# Fitting a helical minibinder to a DNA glycosylase

This site posed a mixed chemical problem: covering exposed aromatic and aliphatic side chains while accommodating the charges and backbone groups beside them. The target was a formamidopyrimidine-DNA glycosylase catalytic domain-containing protein from Chitinophagales. All structures and effects on binding were computed, not measured, and may be mistaken.

Target sequence: MPEGPSILHLRSELLPFKNKIVKKAGGYGPMPTKWINGKRLLDISTWGKHLLLVFPNGTVRVHLGLFGEVIINERKKINRSFFLEFAKDEINGYVVGAEKLKASPEEVYDWRVDILSKDFDADYIKI

Starting binder: MSLEEMAEMMIEEFWEFMDELQMYIYNQLKRKGLADSPEAKEAAMELLSNIEESFMKALEEMANQ

This is the structural model for those sequences.
């Protein structure tokens, strides 16, 4: 299993991409990625063993699992499961899961209280 | 249930299965003393990525029929 220190190290490696515009997102994974194209990466955080990539119109939760890797400006011979391409750099995920969160990272962890007070707004990020 | 809803359910179940498969592969490598072998890890990643990509291609082909 990926250890917590390794996911925090990955976040620190990705911080230089904060506030940069994604030119193209993609990968063979099941999450549609077109909604990310042209959007500014607003923040990079972690939640447990997950990496969170925050955009104005949604948050991507990336989990590496037991074999997944996220690498910068390098490509393996296998196809990327999820990637972000910027003007001069790229972030490449291999054997990672990526999904669009229906609520903000804080709301996901505390949603029980907030859902009871806003019972129809659990999915504030809608497509 | 619509075809789209069925496909979404199958995708969710597949990715849960893939989590279990990764755990199984990791435990087999660990039993053989290969969990830290770069070559074994790379082979596992190649296998896993091929399975995942093949599943997605199959679903795409079914949706386009």
């Amino acid at each position: 299993m990926p250890e917590g220190p390794s996911i925090l190290h990955l976040r620190s490696e990705l911080l230089p991409f904060k506030n940069k515009i994604v030119k193209k997102a993609g990968g063979y994974g099941p999450m549609p990625t077109k909604w990310i194209n042209g959007k500014r990466l607003l923040d990079i955080s972690t939640w447990g063993k997950h990496l969170l990539l925050v955009f104005p119109n949604g948050t991507v939760r990336v989990h590496l699992g037991l074999f997944g890797e996220v690498i910068i400006n390098e490509r393996k011979k296998i196809n990327r499961s999820f990637f972000l391409e910027f003007a001069k750099d790229e972030i490449n995920g291999y054997v990672v899961g990526a999904e669009k969160l229906k609520a903000s990272p804080e709301e996901v962890y505390d949603w029980r209280v907030d859902i009871l007070s806003k019972d129809f707004d659990a999915d504030y990020i809608k497509i | 249930m619509s075809l789209e809803e069925m496909a979404e359910m199958m995708i969710e179940e597949f990715w849960e299965f893939m989590d279990e498969l990764q755990m199984y592969i990791y435990n087999q490598l660990k039993r053989k003393g290969l969990a830290d072998s770069p070559e074994a890890k790379e082979a596992a990643m190649e296998l896993l990525s091929n399975i995942e990509e093949s599943f997605m291609k199959a679903l795409e082909e079914m949706a386009n029929q």

The 65-residue binder met the target with two helices. Each design was made from, and compared with, the best so far, called the reference.

## 1. S49M and M56P

In the second helix, Ser49 touched target Tyr28 and Ile78, and Met56 touched target Pro30. Predicted affinity decreased. Met49 also reached target Asn79, but Pro56 had no lasting partner and binder Ile11 lost Pro30. Proline may have distorted the helix.

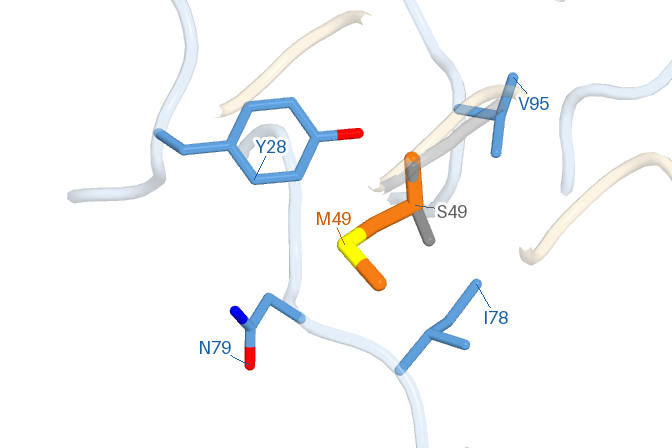
S49M beside target Tyr28, Ile78 and Asn79, with the old side chain gray, the new one orange and the target blue. Here and below, any dashes link polar atoms that lie close in one sampled model; a bond that most other predictions lack is treated as absent in the text.

## 2. K41F and S49E

Lys41, in the second helix, grazed target Phe67, while Ser49 lay against target Tyr28 and Ile78. The predicted effect was strongly negative. No reliable binding arrangement emerged, so there were no contacts to explain the loss.

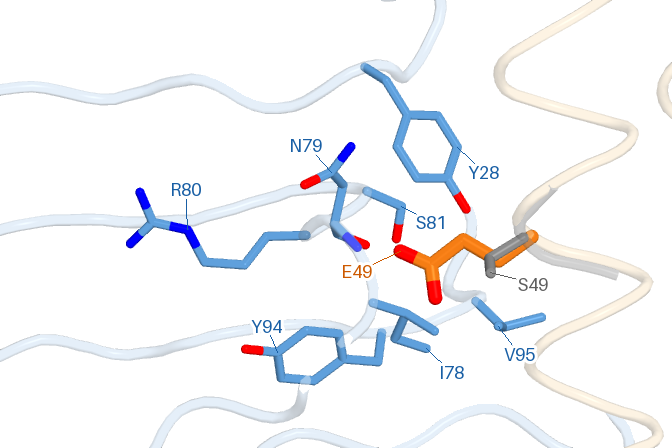
S49E overlaid on the reference pose, near target Tyr28, Ile78 and Val95.

## 3. I11L and E53D

First-helix Ile11 touched target Pro30; second-helix Glu53 rested on target Tyr28 and Asn79, hydrogen-bonding to the latter. This design came out far behind in the prediction. Leu11 kept its contact, and Asp53 kept the bond but no longer packed against Asn79, perhaps because aspartate is shorter.

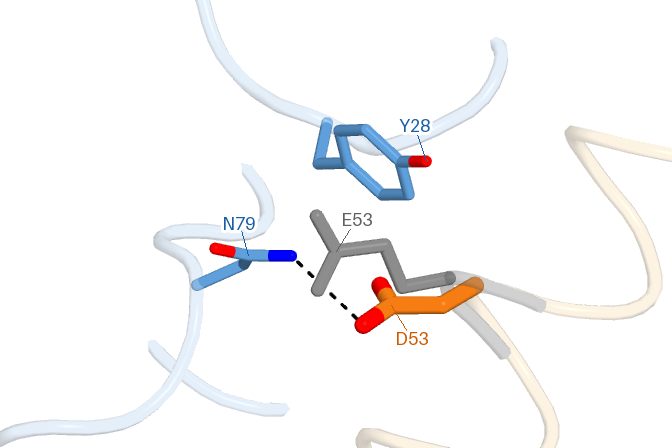
E53D with target Tyr28 and Asn79.

## 4. A44K and E46A

On the second helix, Ala44 sat against target Phe67, and Glu46 touched target Ile78 and formed a salt bridge with target Lys77. Predicted affinity fell sharply. The binder could not be placed reliably; crowding by lysine or the missing acid could have been responsible.

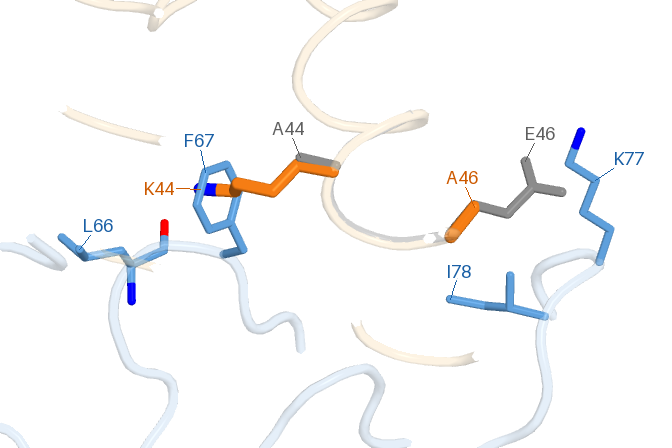
E46A and A44K overlaid on the reference pose, near target Phe67, Lys77 and Ile78.

## 5. W15L, L29Y, M45E and E46Q

First-helix Trp15 and Leu29 touched target Pro30 and Phe67, respectively. Second-helix Met45 nestled among target Glu69, Lys76, Ile78, Tyr94 and Val95, while Glu46 paired with target Lys77. The prediction put this design far behind, with no dependable pose. A charge in Met45's partly hydrophobic niche was one possible cause.

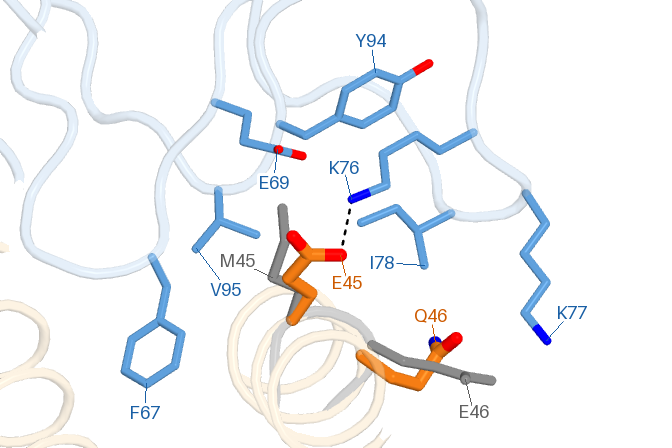
M45E and E46Q among target Glu69, Lys76, Lys77, Ile78 and Tyr94.

## 6. K41E and A44L

Lys41 brushed target Phe67, and Ala44 pressed against it. Predicted affinity decreased greatly, and the binder's placement became uncertain. Leucine may have been too bulky, or Glu41 may have repelled target Glu69.

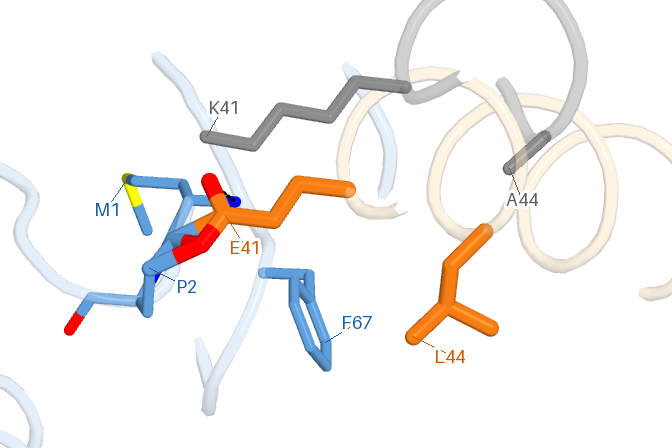
A44L and K41E near target Met1, Pro2 and Phe67.

## 7. Q22N, I25F, Y26F and E46M

In the first helix, Gln22 hydrogen-bonded to the backbone of target Leu66 and Phe67, Tyr26 touched both, and Ile25 touched Phe67. Glu46 paired with target Lys77. The mutations had a large negative predicted effect. Both phenylalanines preserved the packing, but the backbone bonds and salt bridge disappeared. Asparagine was probably too short to replace glutamine.

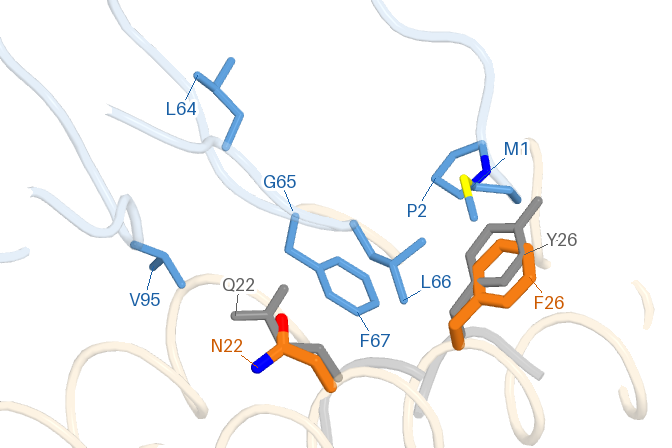
Y26F and Q22N beside target Gly65, Leu66 and Phe67.

## 8. M23F and S49D

First-helix Met23 lay on target Leu66, and Ser49 on target Tyr28 and Ile78. Predicted affinity dropped steeply, leaving no trustworthy pose. Together with design 2, this suggested that a carboxylate fitted poorly at position 49, although neither acid was tested alone.

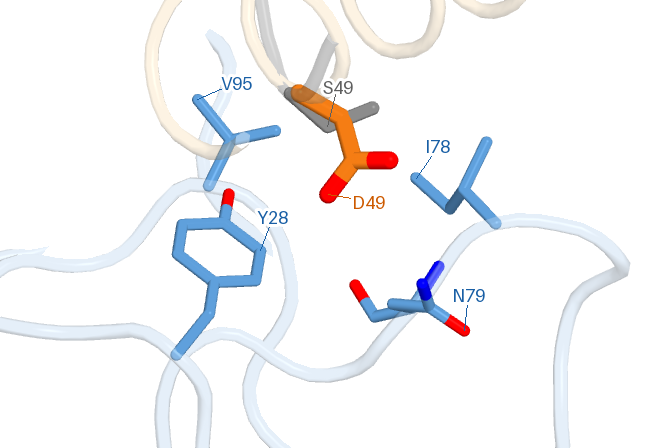
S49D overlaid on the reference pose, near target Tyr28, Ile78 and Asn79.

## 9. W15Y and A44R

Trp15 contacted target Pro30, and Ala44 target Phe67. The pair finished far behind in the prediction. Arginine, like lysine and leucine at position 44, came with an unresolved pose, suggesting little room beside Phe67.

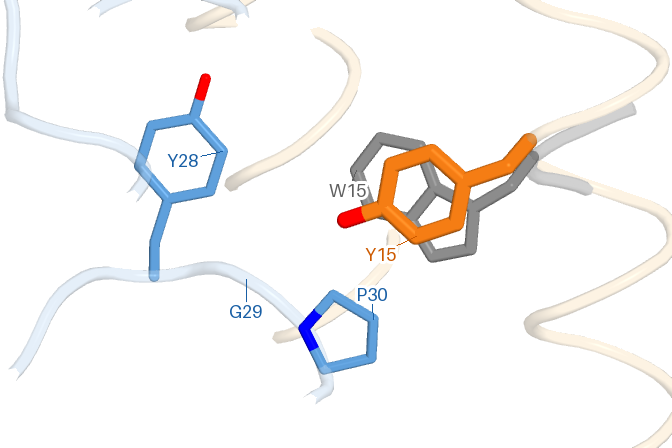
W15Y overlaid on the reference pose, near target Tyr28, Gly29 and Pro30.

## 10. I25V, Y26E, M45Q and M56L

Ile25 touched target Phe67, Tyr26 covered target Leu66 and Phe67, Met45 filled its niche, and Met56 met target Pro30. The predicted effect was negative. Gln45 hydrogen-bonded to target Glu69, Lys76 and the Phe67 backbone but lost Ile78 and Tyr94, while Glu26 lost Leu66. The new bonds and Leu56's broader contact apparently did not repay the lost packing.

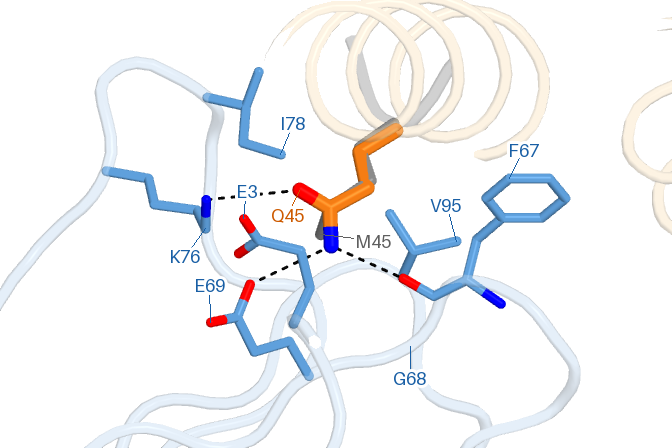
M45Q among target Phe67, Glu69, Lys76 and Val95.

## 11. W15R and E53Q

Trp15 rested on target Pro30, and Glu53 on target Tyr28 and Asn79. Predicted affinity increased, and this design became the reference. Arg15 formed a salt bridge with target Glu99 and a hydrogen bond to the target Ala98 backbone, while Gln53 preserved glutamate's contacts. Binder Lys41 also paired with target Glu69. The new charge pairs plausibly outweighed contacts lost elsewhere.

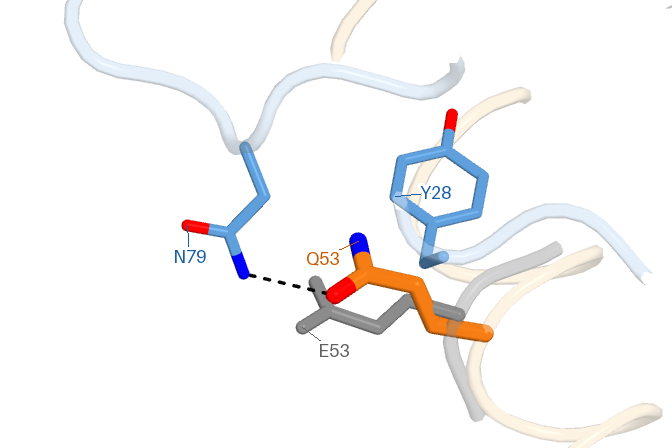
E53Q with target Tyr28 and Asn79.

## 12. Q22M and S49G

Gln22 bonded to the backbone of target Leu66 and Phe67, and Ser49 touched target Tyr28. This design came out behind in the prediction. Met22 still touched Phe67 but could not supply those bonds, and Gly49 hardly reached the target. Either loss, or glycine's weak helix preference, could have mattered.

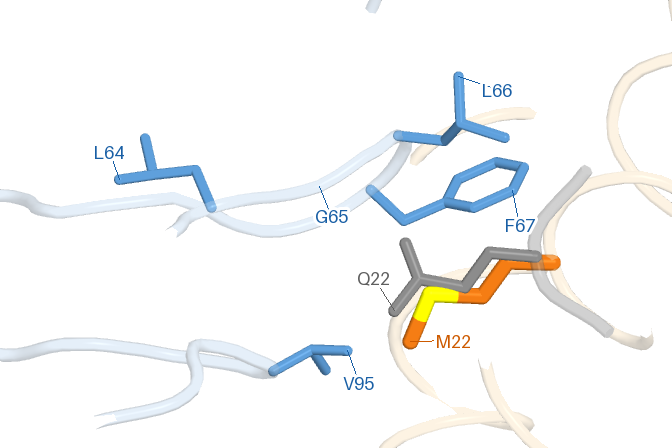
Q22M beside target Leu66, Phe67 and Val95.

## 13. R15V and E52W

Arg15 engaged target Ala98 and Glu99, while second-helix Glu52 lay on target Tyr28. Predicted affinity declined. Trp52 spanned target Tyr28 and Pro30, but Val15 found no stable partner, making the loss of arginine a likely cost.

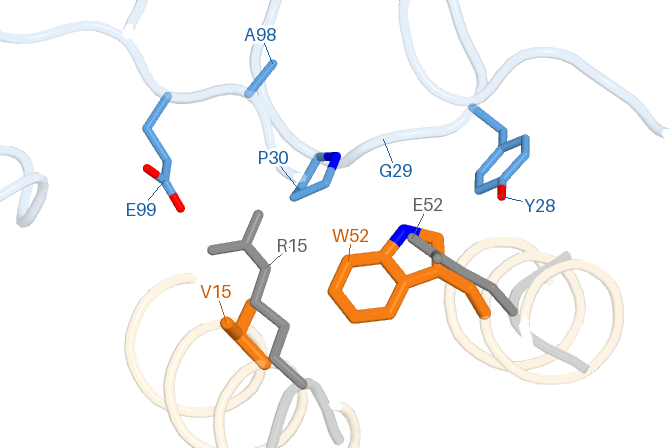
E52W and R15V with target Tyr28, Pro30, Ala98 and Glu99.

## 14. I11R and K41Q

Ile11 touched target Pro30; Lys41 lay against target Phe67 and paired with target Glu69. The predicted effect was heavily negative. Arg11 still reached Pro30, whereas Gln41 only skimmed the surface. The broken salt bridge probably contributed, though a cost from Arg11 could not be excluded.

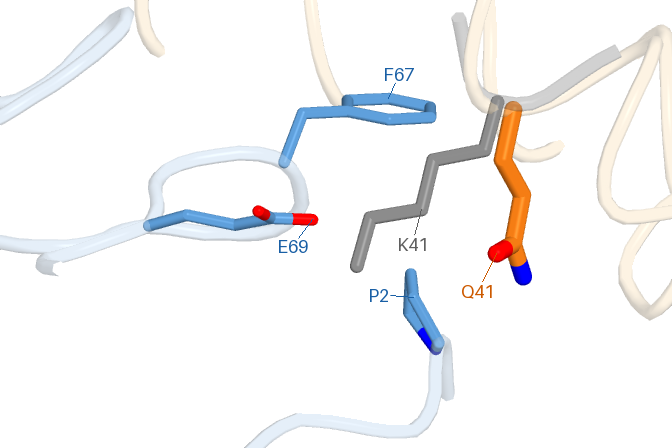
K41Q near target Pro2, Phe67 and Glu69.

## 15. R15Q, M23L, I25L and E52H

Arg15 held target Ala98 and Glu99, while Met23, Ile25 and Glu52 touched target Leu66, Phe67 and Tyr28, respectively. The prediction placed this design behind the reference. Leu23, Leu25 and His52 kept those partners, but Gln15 lost arginine's bonds, again suggesting that the positive charge mattered.

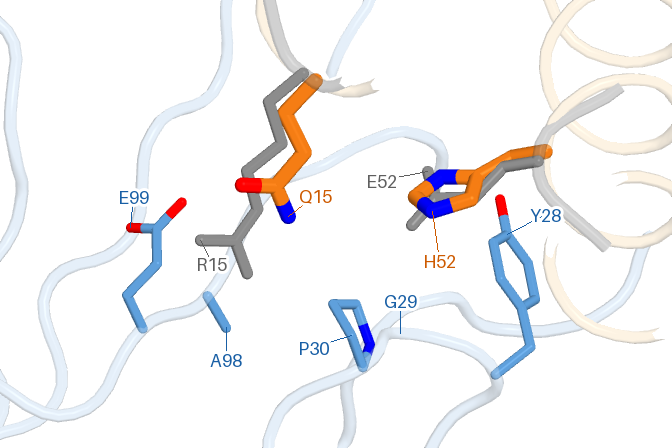
R15Q and E52H with target Tyr28, Pro30, Ala98 and Glu99.

## 16. A7M and M56S

First-helix Ala7 had no consistent target contact, and Met56 touched target Pro30. The predicted effect was positive, and both mutations were carried forward. Met7 stayed off the interface, while Ser56 hydrogen-bonded to the target Tyr28 backbone, perhaps aided by its small size. Elsewhere, binder Glu8 paired with target Lys102, and binder Arg15 and Asp19 engaged target His63, which may also have helped.

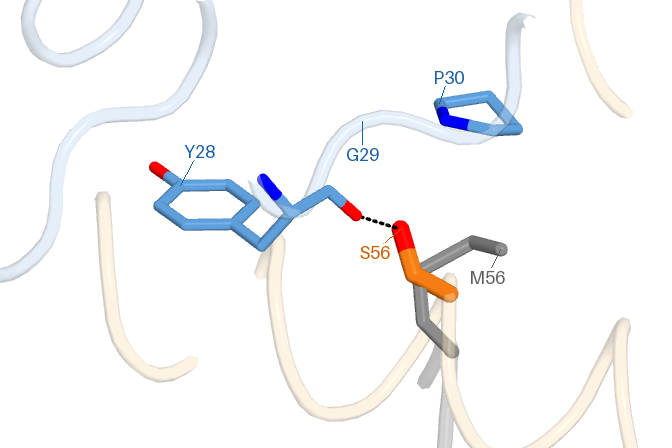
M56S beside target Tyr28, Gly29 and Pro30.

## 17. E46M and Q53L

Glu46 now touched only target Ile78; Gln53 lay on target Tyr28 and hydrogen-bonded to target Asn79. A large decrease in predicted affinity followed. Met46 kept its contact, but Leu53 lost Asn79 and binder Asp19 lost target His63. As in design 3, position 53 seemed to need both reach and a polar tip.

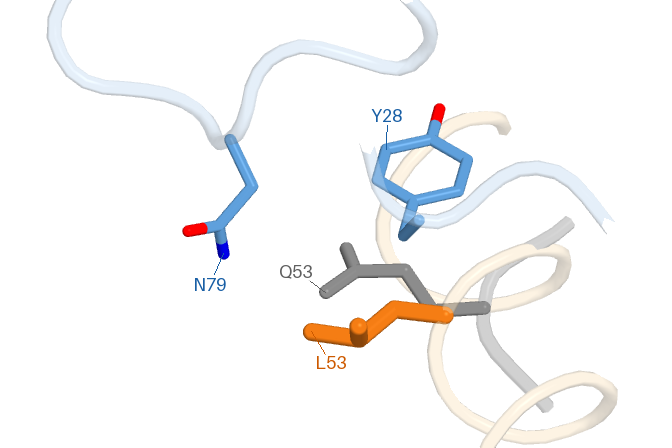
Q53L with target Tyr28 and Asn79.

## 18. L29M, A43K, L48F and E52M

Leu29 touched target Phe67. In the second helix, Ala43 had no steady partner, Leu48 touched target Phe67 and Val95, and Glu52 touched Val95 and hydrogen-bonded to target Tyr28. The design came out ahead in the prediction and became the reference. Met29, Phe48 and Met52 kept the same packing partners, and Lys43 made no lasting contact. Binder Ser49 now bonded to Tyr28, and binder Leu59 reached target Pro30. Better hydrophobic coverage was a plausible reason, but no single mutation could be credited.

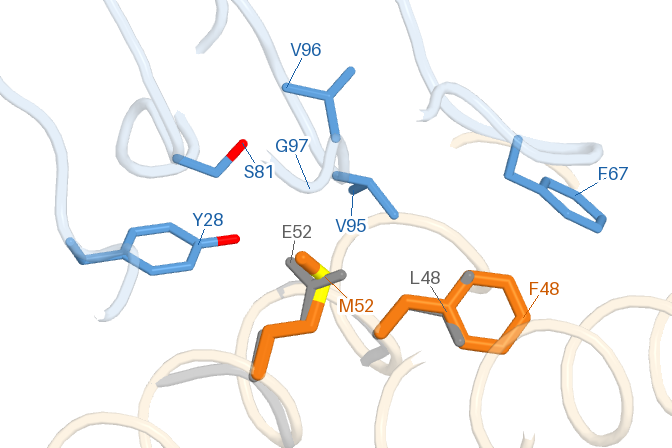
E52M and L48F against target Tyr28, Phe67 and Val95.

## What the predictions favored

Design 18 was the overall best, far ahead of the start in predicted affinity. It carried A7M, W15R, L29M, A43K, L48F, E52M, E53Q and M56S.

Final binder: MSLEEMMEMMIEEFREFMDELQMYIYNQMKRKGLADSPEAKEKAMELFSNIMQSFSKALEEMANQ

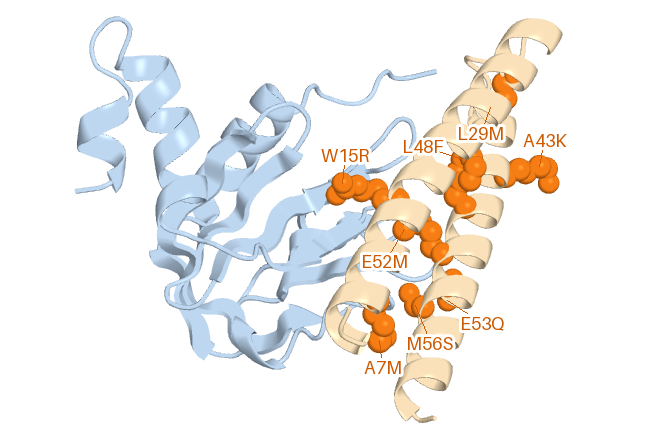
The final complex, with the target pale blue, the binder pale orange and side chains that differ from the start as orange spheres.

Because mutations always came in groups, preferences at single positions remained inferences. The predictions favored a hydrophobic center, with binder Met23, Tyr26, Met29, Met45, Phe48 and Met52 covering target Leu66, Phe67, Val95 and Tyr28, and small side chains at binder positions 44 and 49.

Around that center, they favored polar groups of suitable reach: Arg15 and Lys41 opposite target Glu99 and Glu69, Gln22 and Ser56 bonded to the target backbone, and Gln53 bonded to target Asn79.

Designs fared worse in the prediction when they enlarged Ala44, put an acid at position 49, made Met45 polar, shortened the side chain at 22 or 53 or removed its polar tip, or gave up the positive charge at 15 or 41. Every design that replaced Glu46 also fell far behind, although its own role remained unclear.